This study guide concerns an antibody Fv, with heavy chain HC and light chain LC, set against a PadR family transcriptional regulator from Halobacteria. Every structure here, and every rise, fall or absence of change in affinity, is a computed estimate and not a laboratory measurement.

Target sequence: MFELTGFQRDLLYVIASLDRPSGQAVKELFEEDVGEVNHGRLYPNLDTLVNRSLVSKGQLDRRTNYYEITEEGLELLRERRAWENRMVEFLD

Starting HC and LC: VH: QVQLVQSEAEVKKPGSSVKVSCKASGGTFDHYVISWVRQAPGQGLEWMGGIYTNNGETNYAQKFQGRVTITADKSTSTAYMELSSLRSEDTAVYYCARHFQLKRRSSGVRFIYWGQGTLVTVSS VL: DIQMTQSPSSLSASVGDRVTITCRASQSISSFLNWYQQKPGKAPKLLIYAASSLQSGVPSRFSGSGSGTDFTLTISSLQPEDFATYYCQQYYTYPLTFGQGTKVEIK

Backbone model:
Amino acid sequence: MFELTGFQRDLLYVIASLDRPSGQAVKELFEEDVGEVNHGRLYPNLDTLVNRSLVSKGQLDRRTNYYEITEEGLELLRERRAWENRMVEFLD
Amino acid sequence: QVQLVQSEAEVKKPGSSVKVSCKASGGTFDHYVISWVRQAPGQGLEWMGGIYTNNGETNYAQKFQGRVTITADKSTSTAYMELSSLRSEDTAVYYCARHFQLKRRSSGVRFIYWGQGTLVTVSS
Amino acid sequence: DIQMTQSPSSLSASVGDRVTITCRASQSISSFLNWYQQKPGKAPKLLIYAASSLQSGVPSRFSGSGSGTDFTLTISSLQPEDFATYYCQQYYTYPLTFGQGTKVEIK
């Protein structure tokens, strides 16, 4: 089973919620809920998600990349939510 | 550090128009809705409309439909609100505020960042 | 349009008091409700989103509860900086609408 850190999973949710975000847009939305995150933490973890085929990376323009969750990434999130629902069913 | 800086206060005559600017800095301009909310003296908050920065799509409160035009210029990271056919009851502080536009249309509405407000006074 | 009605329209309280403000929607809005604080001459400040989620940087004495049509903002121990006007705001559907406000004054 693929194992993500909590930070990587949170990034995956943030990417899934936006329409082809840039890394800066991912950072800004993440920081609204969690707190500051620097480029040195953000981009290596985005690269990990891309390398594991959970996110695809494309180009918005000559200097800006975008990120998009893949079907594999979506399935990982569905599995996580199902597991969470079983573990903390009483929160329903 | 995200900031929304609005244009200066204005005094207008009835029947004229006002255009208030809202310049965003300290972050990306895309993936936000820039909304305009006004507050008449001693009154509550009233949402007027907003613009989705990715594609320029607008949504207006029915009360202002036909009098309000909201635009955005990506190259300057600036949104504008123009209100026409001004009346004395349009005297108010006009705020811009932004929220992320998530894939679901309204689900991400949290106005964390606000402009400082622009007082528009309509008097004869 | 969804009408938001706050109660009371104003209240007087002392530092240390527990303060409760209610907000009623004219139809169910699930939990799509925010609470804002506003001080004179300043823009509103977000306190609570999604009815009960505390915005980052907001003191834990603020809490929100409710779903459907009835919502409550609670300040567990009122502080001097909490004297302000409070607004609820629904985001279930457009147009976005605010309650009329509740002014919290020093007694």

Residues are numbered sequentially along each chain. The starting design sits on two target helices and the loop joining them, a surface rich in acids: D19, E28, E31, E32 and D33. HC does most of the work. In CDR-H1, T28 packs on target A25 and E28 and its backbone hydrogen-bonds to E28; H31 rests on target D19, and Y32 hydrogen-bonds to E28. In CDR-H3, F100 lies against target E28, L29 and E32, K103 reaches A16, S17 and L18, R110 forms salt bridges with E32 and D33, and I112 packs on E32. LC adds little steady contact. This design is the first template.

### Variant 1: HC K103Y

K103 sits in CDR-H3. What happens when the mutation K103Y swaps its flexible, charged chain for an aromatic ring?

Result: Predicted affinity is lower, so the template stays. The K103 side chain hydrogen-bonds to the backbone of target A16 and packs on S17 and L18. Y103 keeps only the backbone-to-backbone hydrogen bond with S17. The likely cost is the lost reach to A16.

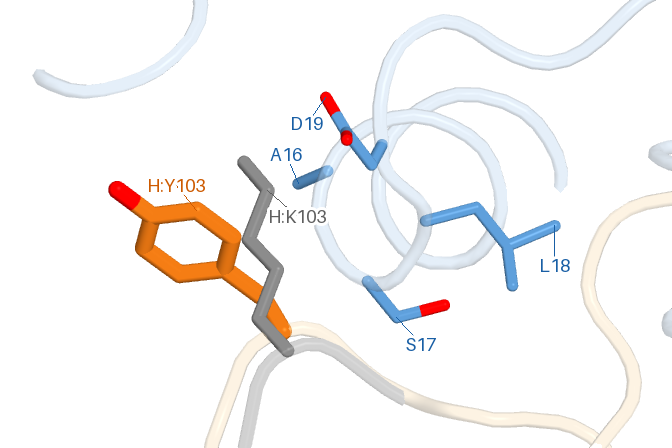
HC K103Y near target A16, S17, L18 and D19, with the old side chain gray, the new one orange and target residues blue. Each close-up shows one of several predicted models, with close polar atoms joined by dashes; the discussion ignores those that don't recur across predictions.

### Variant 2: LC S56V

S56 lies in CDR-L2, near the acidic end of the site. Does the mutation S56V, which trades a small polar side chain for a small nonpolar one, help or hurt?

Result: The model expects higher affinity, and S56V joins the template. S56 makes only slight contact with target E32, whereas V56 packs on D33. Elsewhere, HC L102 now packs on target L29, HC R110 on E32, and LC Y49 hydrogen-bonds to D33. The added nonpolar bulk probably helps, though these shifts arrive together.

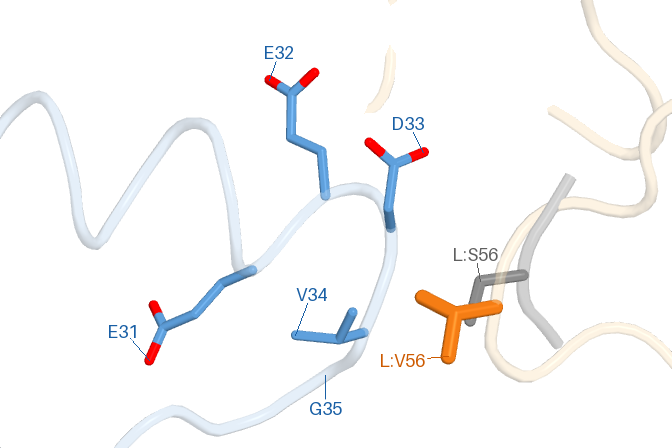
LC S56V beside target E31, E32, D33, V34 and G35.

### Variant 3: HC H31D

H31 is in CDR-H1, above the loop between the helices. How does the mutation H31D, which introduces an acid, fare?

Result: Lower affinity is predicted, and the template is unchanged. H31 packs on target D19 and P21; D31 packs on A25 instead. HC L102 also moves from target L29 to S17. A negative charge is probably a poor match for so acidic a surface.

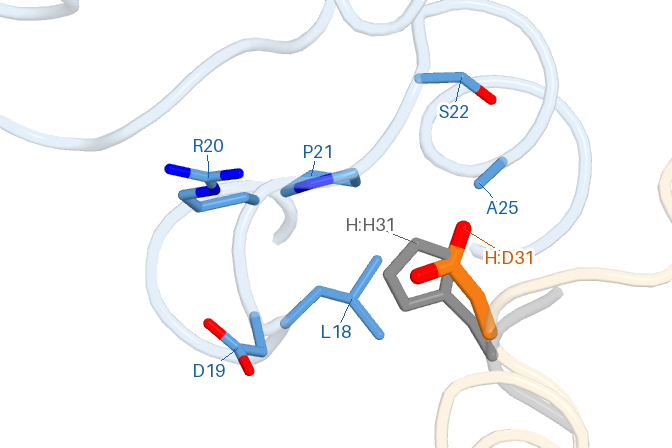
HC H31D around target L18, D19, R20, P21, S22 and A25.

### Variant 4: HC F100Y

F100 is a CDR-H3 aromatic at the center of the interface. What does the mutation F100Y do by adding a single hydroxyl?

Result: Predicted affinity is much lower, and F100 stays in the template. This is surprising from the contacts: Y100 still packs on target L18, E28, L29 and E32, and gains hydrogen bonds to the backbone of A25 and L29. HC L102 does lose its packing on L29. Perhaps the polar hydroxyl is costly in a largely nonpolar spot, but the contacts alone don't settle it.

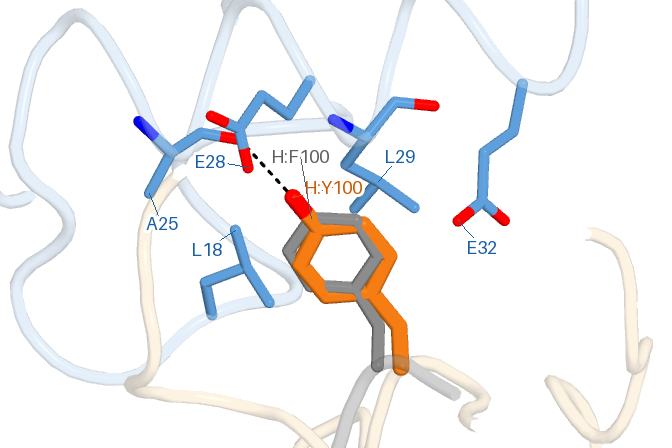
HC F100Y against target L18, A25, E28, L29 and E32.

### Variant 5: HC R110S

R110 stands late in CDR-H3. Can the mutation R110S replace a long, positive side chain with a short, neutral one?

Result: Affinity is predicted to be much lower, so R110 remains. R110 packs on target E32 and forms salt bridges with E32 and D33; S110 makes no steady contact with the target. HC L102 also leaves L29. Losing the positive charge between two acids is the probable reason.

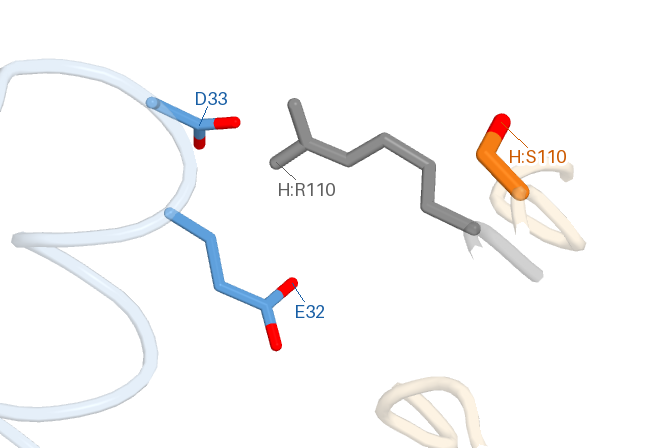
HC R110S facing target E32 and D33.

### Variant 6: HC Q101L

Q101 is in CDR-H3, at the edge of the interface. What follows from the mutation Q101L, polar to nonpolar?

Result: Predicted affinity is higher, and L101 enters the template. Both Q101 and L101 only graze target L18, so direct contact doesn't explain the gain. Nearby, HC R98 forms a salt bridge with target E32, while F100 gives up its packing there. The mutation may act through the loop's shape.

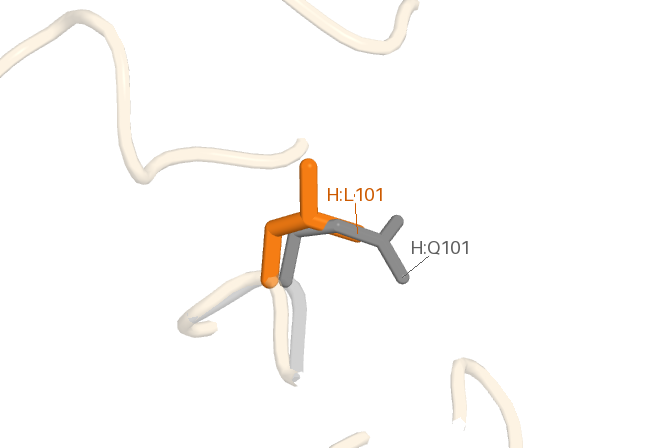
HC Q101L, with no target residue close enough to be drawn.

### Variant 7: LC V56D

Position 56 in CDR-L2 returns, now as valine. What does the mutation V56D do?

Result: The prediction is lower affinity, and V56 is kept. V56 packs on target D33, but D56 has no steady target contact. LC Y49 loses its hydrogen bond to D33, HC T28 its packing on E28, and HC L102 its packing on L29, although HC Y32 now packs on E28. Repulsion between D56 and the target's acids is a plausible cause.

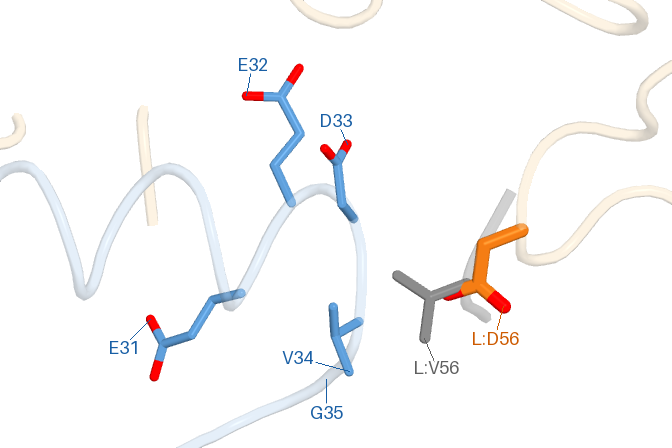
LC V56D near target E31, E32, D33, V34 and G35.

### Variant 8: HC T28R

T28 opens CDR-H1. On an acidic target, does the mutation T28R make use of its new positive charge?

Result: Much lower affinity is predicted, and T28 stays. T28 packs on target Q24, A25 and E28, and hydrogen-bonds to E28 through both backbone and side chain. R28 turns instead to L60 and forms a salt bridge with D61. HC G27 picks up a backbone hydrogen bond to E28, but HC R98 loses its salt bridge with E32. The arginine is probably too large for the snug place that threonine fills.

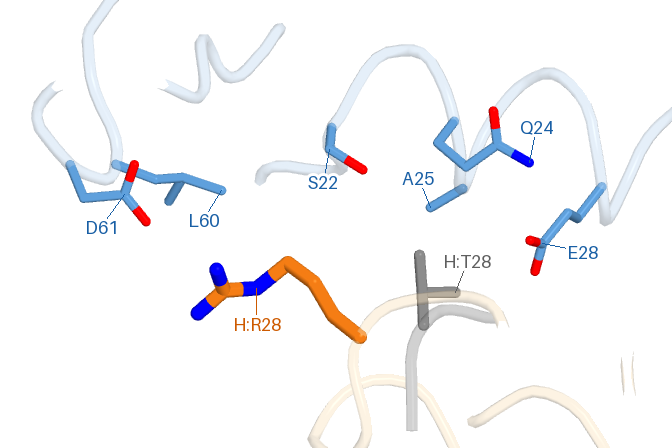
HC T28R among target S22, Q24, A25, E28, L60 and D61.

### Variant 9: HC K103E

Back to position 103 in CDR-H3. What if the mutation K103E reverses the charge?

Result: Affinity is predicted to be much lower, so K103 stays. E103 keeps the backbone pairing with target S17 and the packing on S17 and L18, but loses the side-chain hydrogen bond to the A16 backbone and sits close to D19, a like charge. HC R98 also loses its salt bridge with E32. Repulsion by D19 likely adds to the loss.

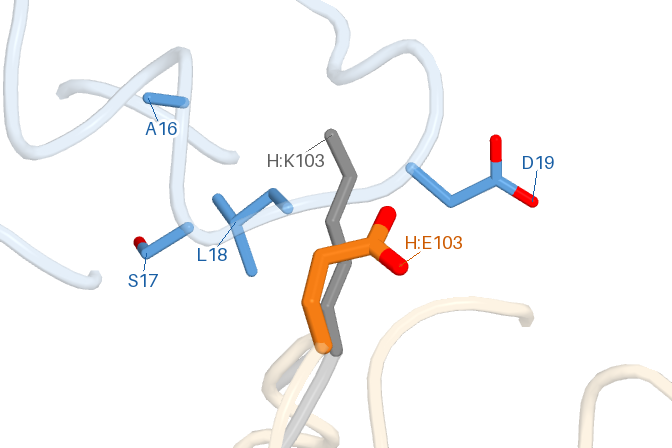
HC K103E close to target A16, S17, L18 and D19.

### Variant 10: HC K103V

Would an uncharged, nonpolar side chain do better here? The mutation K103V tests this.

Result: Again, much lower affinity is predicted, and the template holds. V103 retains the backbone pairing with target S17 and the packing on S17 and L18, yet cannot hydrogen-bond to the A16 backbone. As with K103E, the R98 salt bridge is lost. Packing alone seems not to replace the lysine.

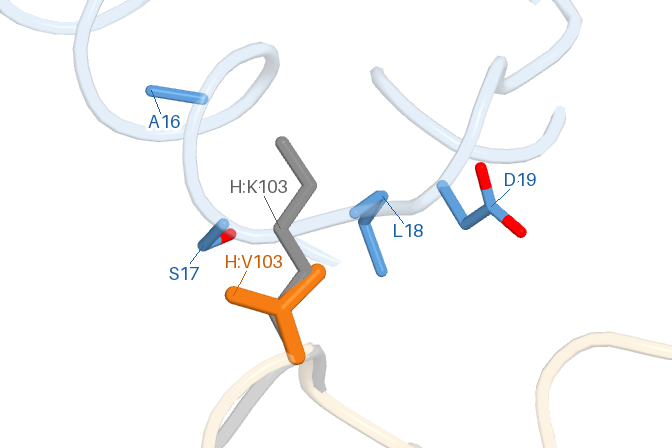
HC K103V by target A16, S17, L18 and D19.

### Variant 11: HC I34T

I34 belongs to CDR-H1 but points away from the target. Does the mutation I34T matter at all?

Result: It does in the model: predicted affinity is much lower, and I34 is retained. Neither I34 nor T34 touches the target steadily, but HC R98 loses its salt bridge with E32 while F100 packs there. A polar group in what is probably the antibody's nonpolar interior may disturb the loops.

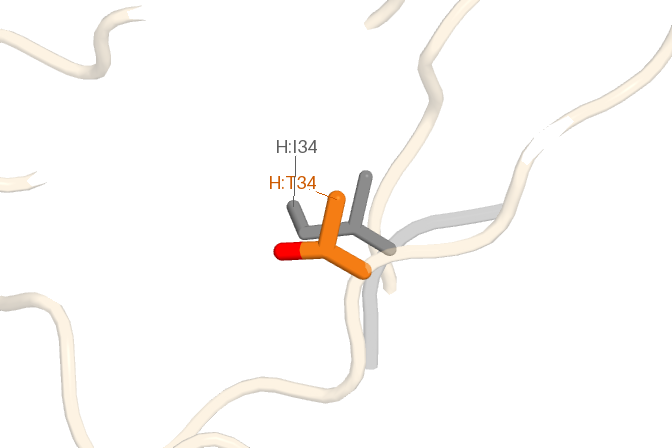
HC I34T, with no target residue close enough to be drawn.

### Variant 12: HC L101K

Position 101 in CDR-H3 now holds leucine. Does the mutation L101K gain from the acidic surroundings?

Result: Predicted affinity is lower, and L101 stays. Like L101, K101 only grazes target L18. HC H31 shifts from P21 and A25 to L18 and D19, and R98 loses its salt bridge with E32. A charge with no acid in reach probably brings little benefit.

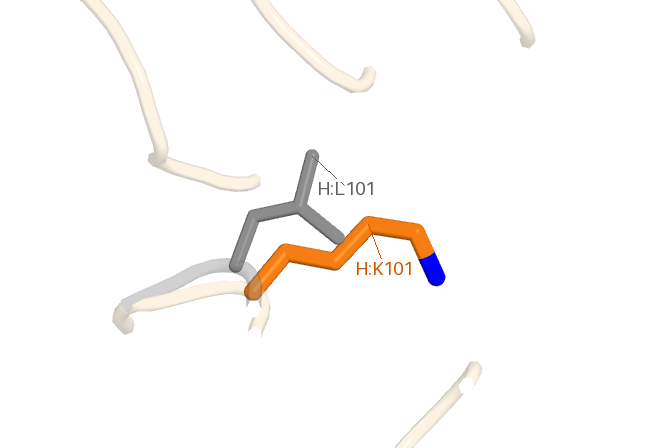
HC L101K, with no target residue close enough to be drawn.

### Variant 13: HC R98I

R98 sits at the start of CDR-H3. What does the mutation R98I cost or gain by removing its charge?

Result: The predicted affinity is much lower, so R98 remains. R98 forms a salt bridge with target E32, while I98 makes no steady contact. HC F100 gains packing on E32, but T28 loses E28 and L102 loses L29. The missing charge pairing is the simplest explanation.

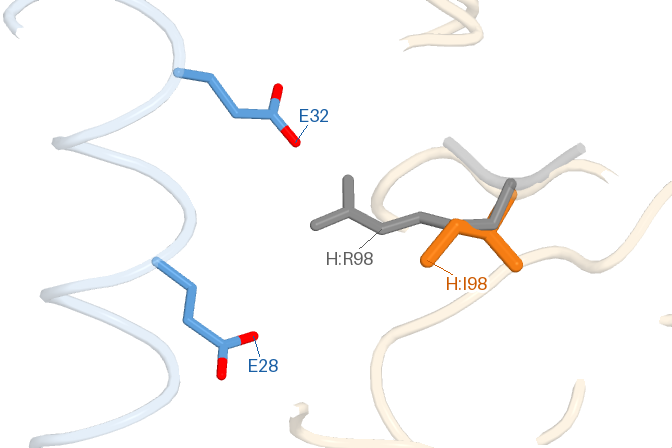
HC R98I near target E28 and E32.

### Variant 14: LC Y49W

Y49 is a framework residue beside CDR-L2. Is a larger aromatic, brought by the mutation Y49W, any different?

Result: Predicted affinity is essentially unchanged, and the template keeps Y49. Y49 hydrogen-bonds to target D33; W49 only brushes it. That hydrogen bond seems to carry little weight.

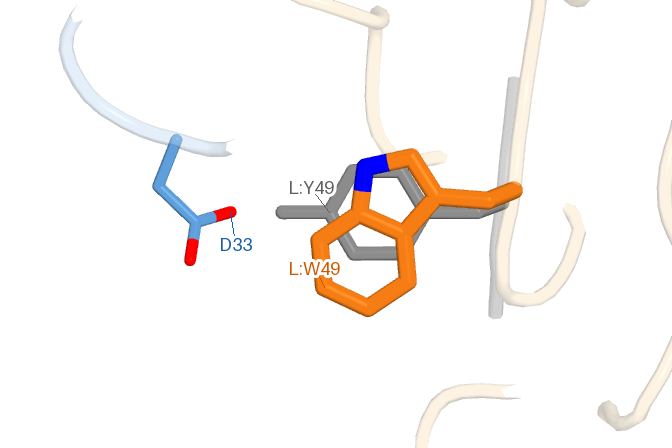
LC Y49W next to target D33.

### Variant 15: HC G108N

G108, in CDR-H3, has no side chain to offer. What does the mutation G108N add?

Result: Higher affinity is predicted, and N108 enters the template. G108 makes no steady target contact; N108 hydrogen-bonds to E32. A polar side chain able to pair with this acid is the likely benefit.

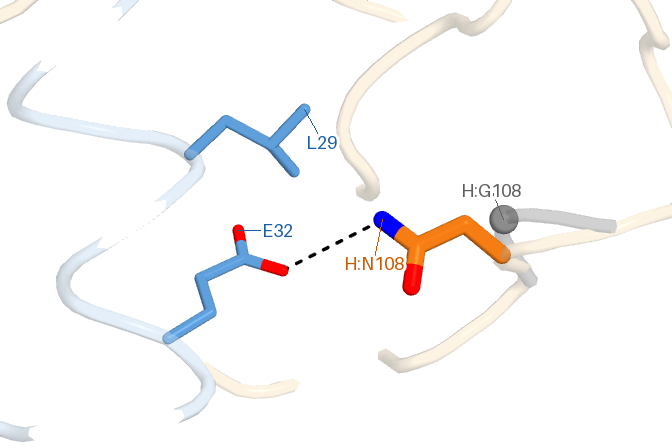
HC G108N alongside target L29 and E32.

### The final design

The last template is the overall best. It carries LC S56V, HC Q101L and HC G108N, and its predicted affinity is much higher than the starting design's.

Final HC and LC: VH: QVQLVQSEAEVKKPGSSVKVSCKASGGTFDHYVISWVRQAPGQGLEWMGGIYTNNGETNYAQKFQGRVTITADKSTSTAYMELSSLRSEDTAVYYCARHFLLKRRSSNVRFIYWGQGTLVTVSS VL: DIQMTQSPSSLSASVGDRVTITCRASQSISSFLNWYQQKPGKAPKLLIYAASSLQVGVPSRFSGSGSGTDFTLTISSLQPEDFATYYCQQYYTYPLTFGQGTKVEIK

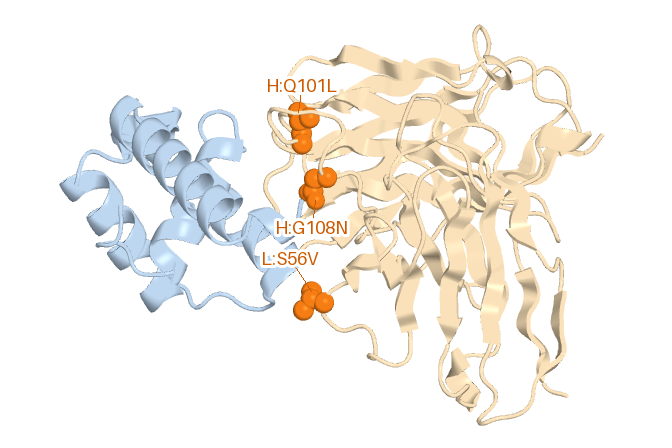
The whole final complex, with target pale blue, binder pale orange, and side chains that differ from the start shown as orange spheres.

### What this target wants

The predictions favor positive charge where HC meets the target's acids: R98 with E28 and E32, and R110 with E32 and D33. K103 needs its lysine, since tyrosine, glutamate and valine all lose the hydrogen bond to the A16 backbone and all fare worse. Positive charge is no cure-all, however: T28R and L101K both lower predicted affinity.

F100 should stay a plain aromatic, and T28 small enough to nestle by A25 and E28. Position 101 favors leucine over glutamine or lysine, for reasons the contacts leave open. N108 adds a useful polar partner for E32. On LC, a small nonpolar residue at 56 suits the spot by D33, while position 49 tolerates tyrosine or tryptophan. I34 is best left alone despite touching nothing on the target.

Above all, avoid new acids facing this surface: H31D, V56D and K103E all fare worse in the model.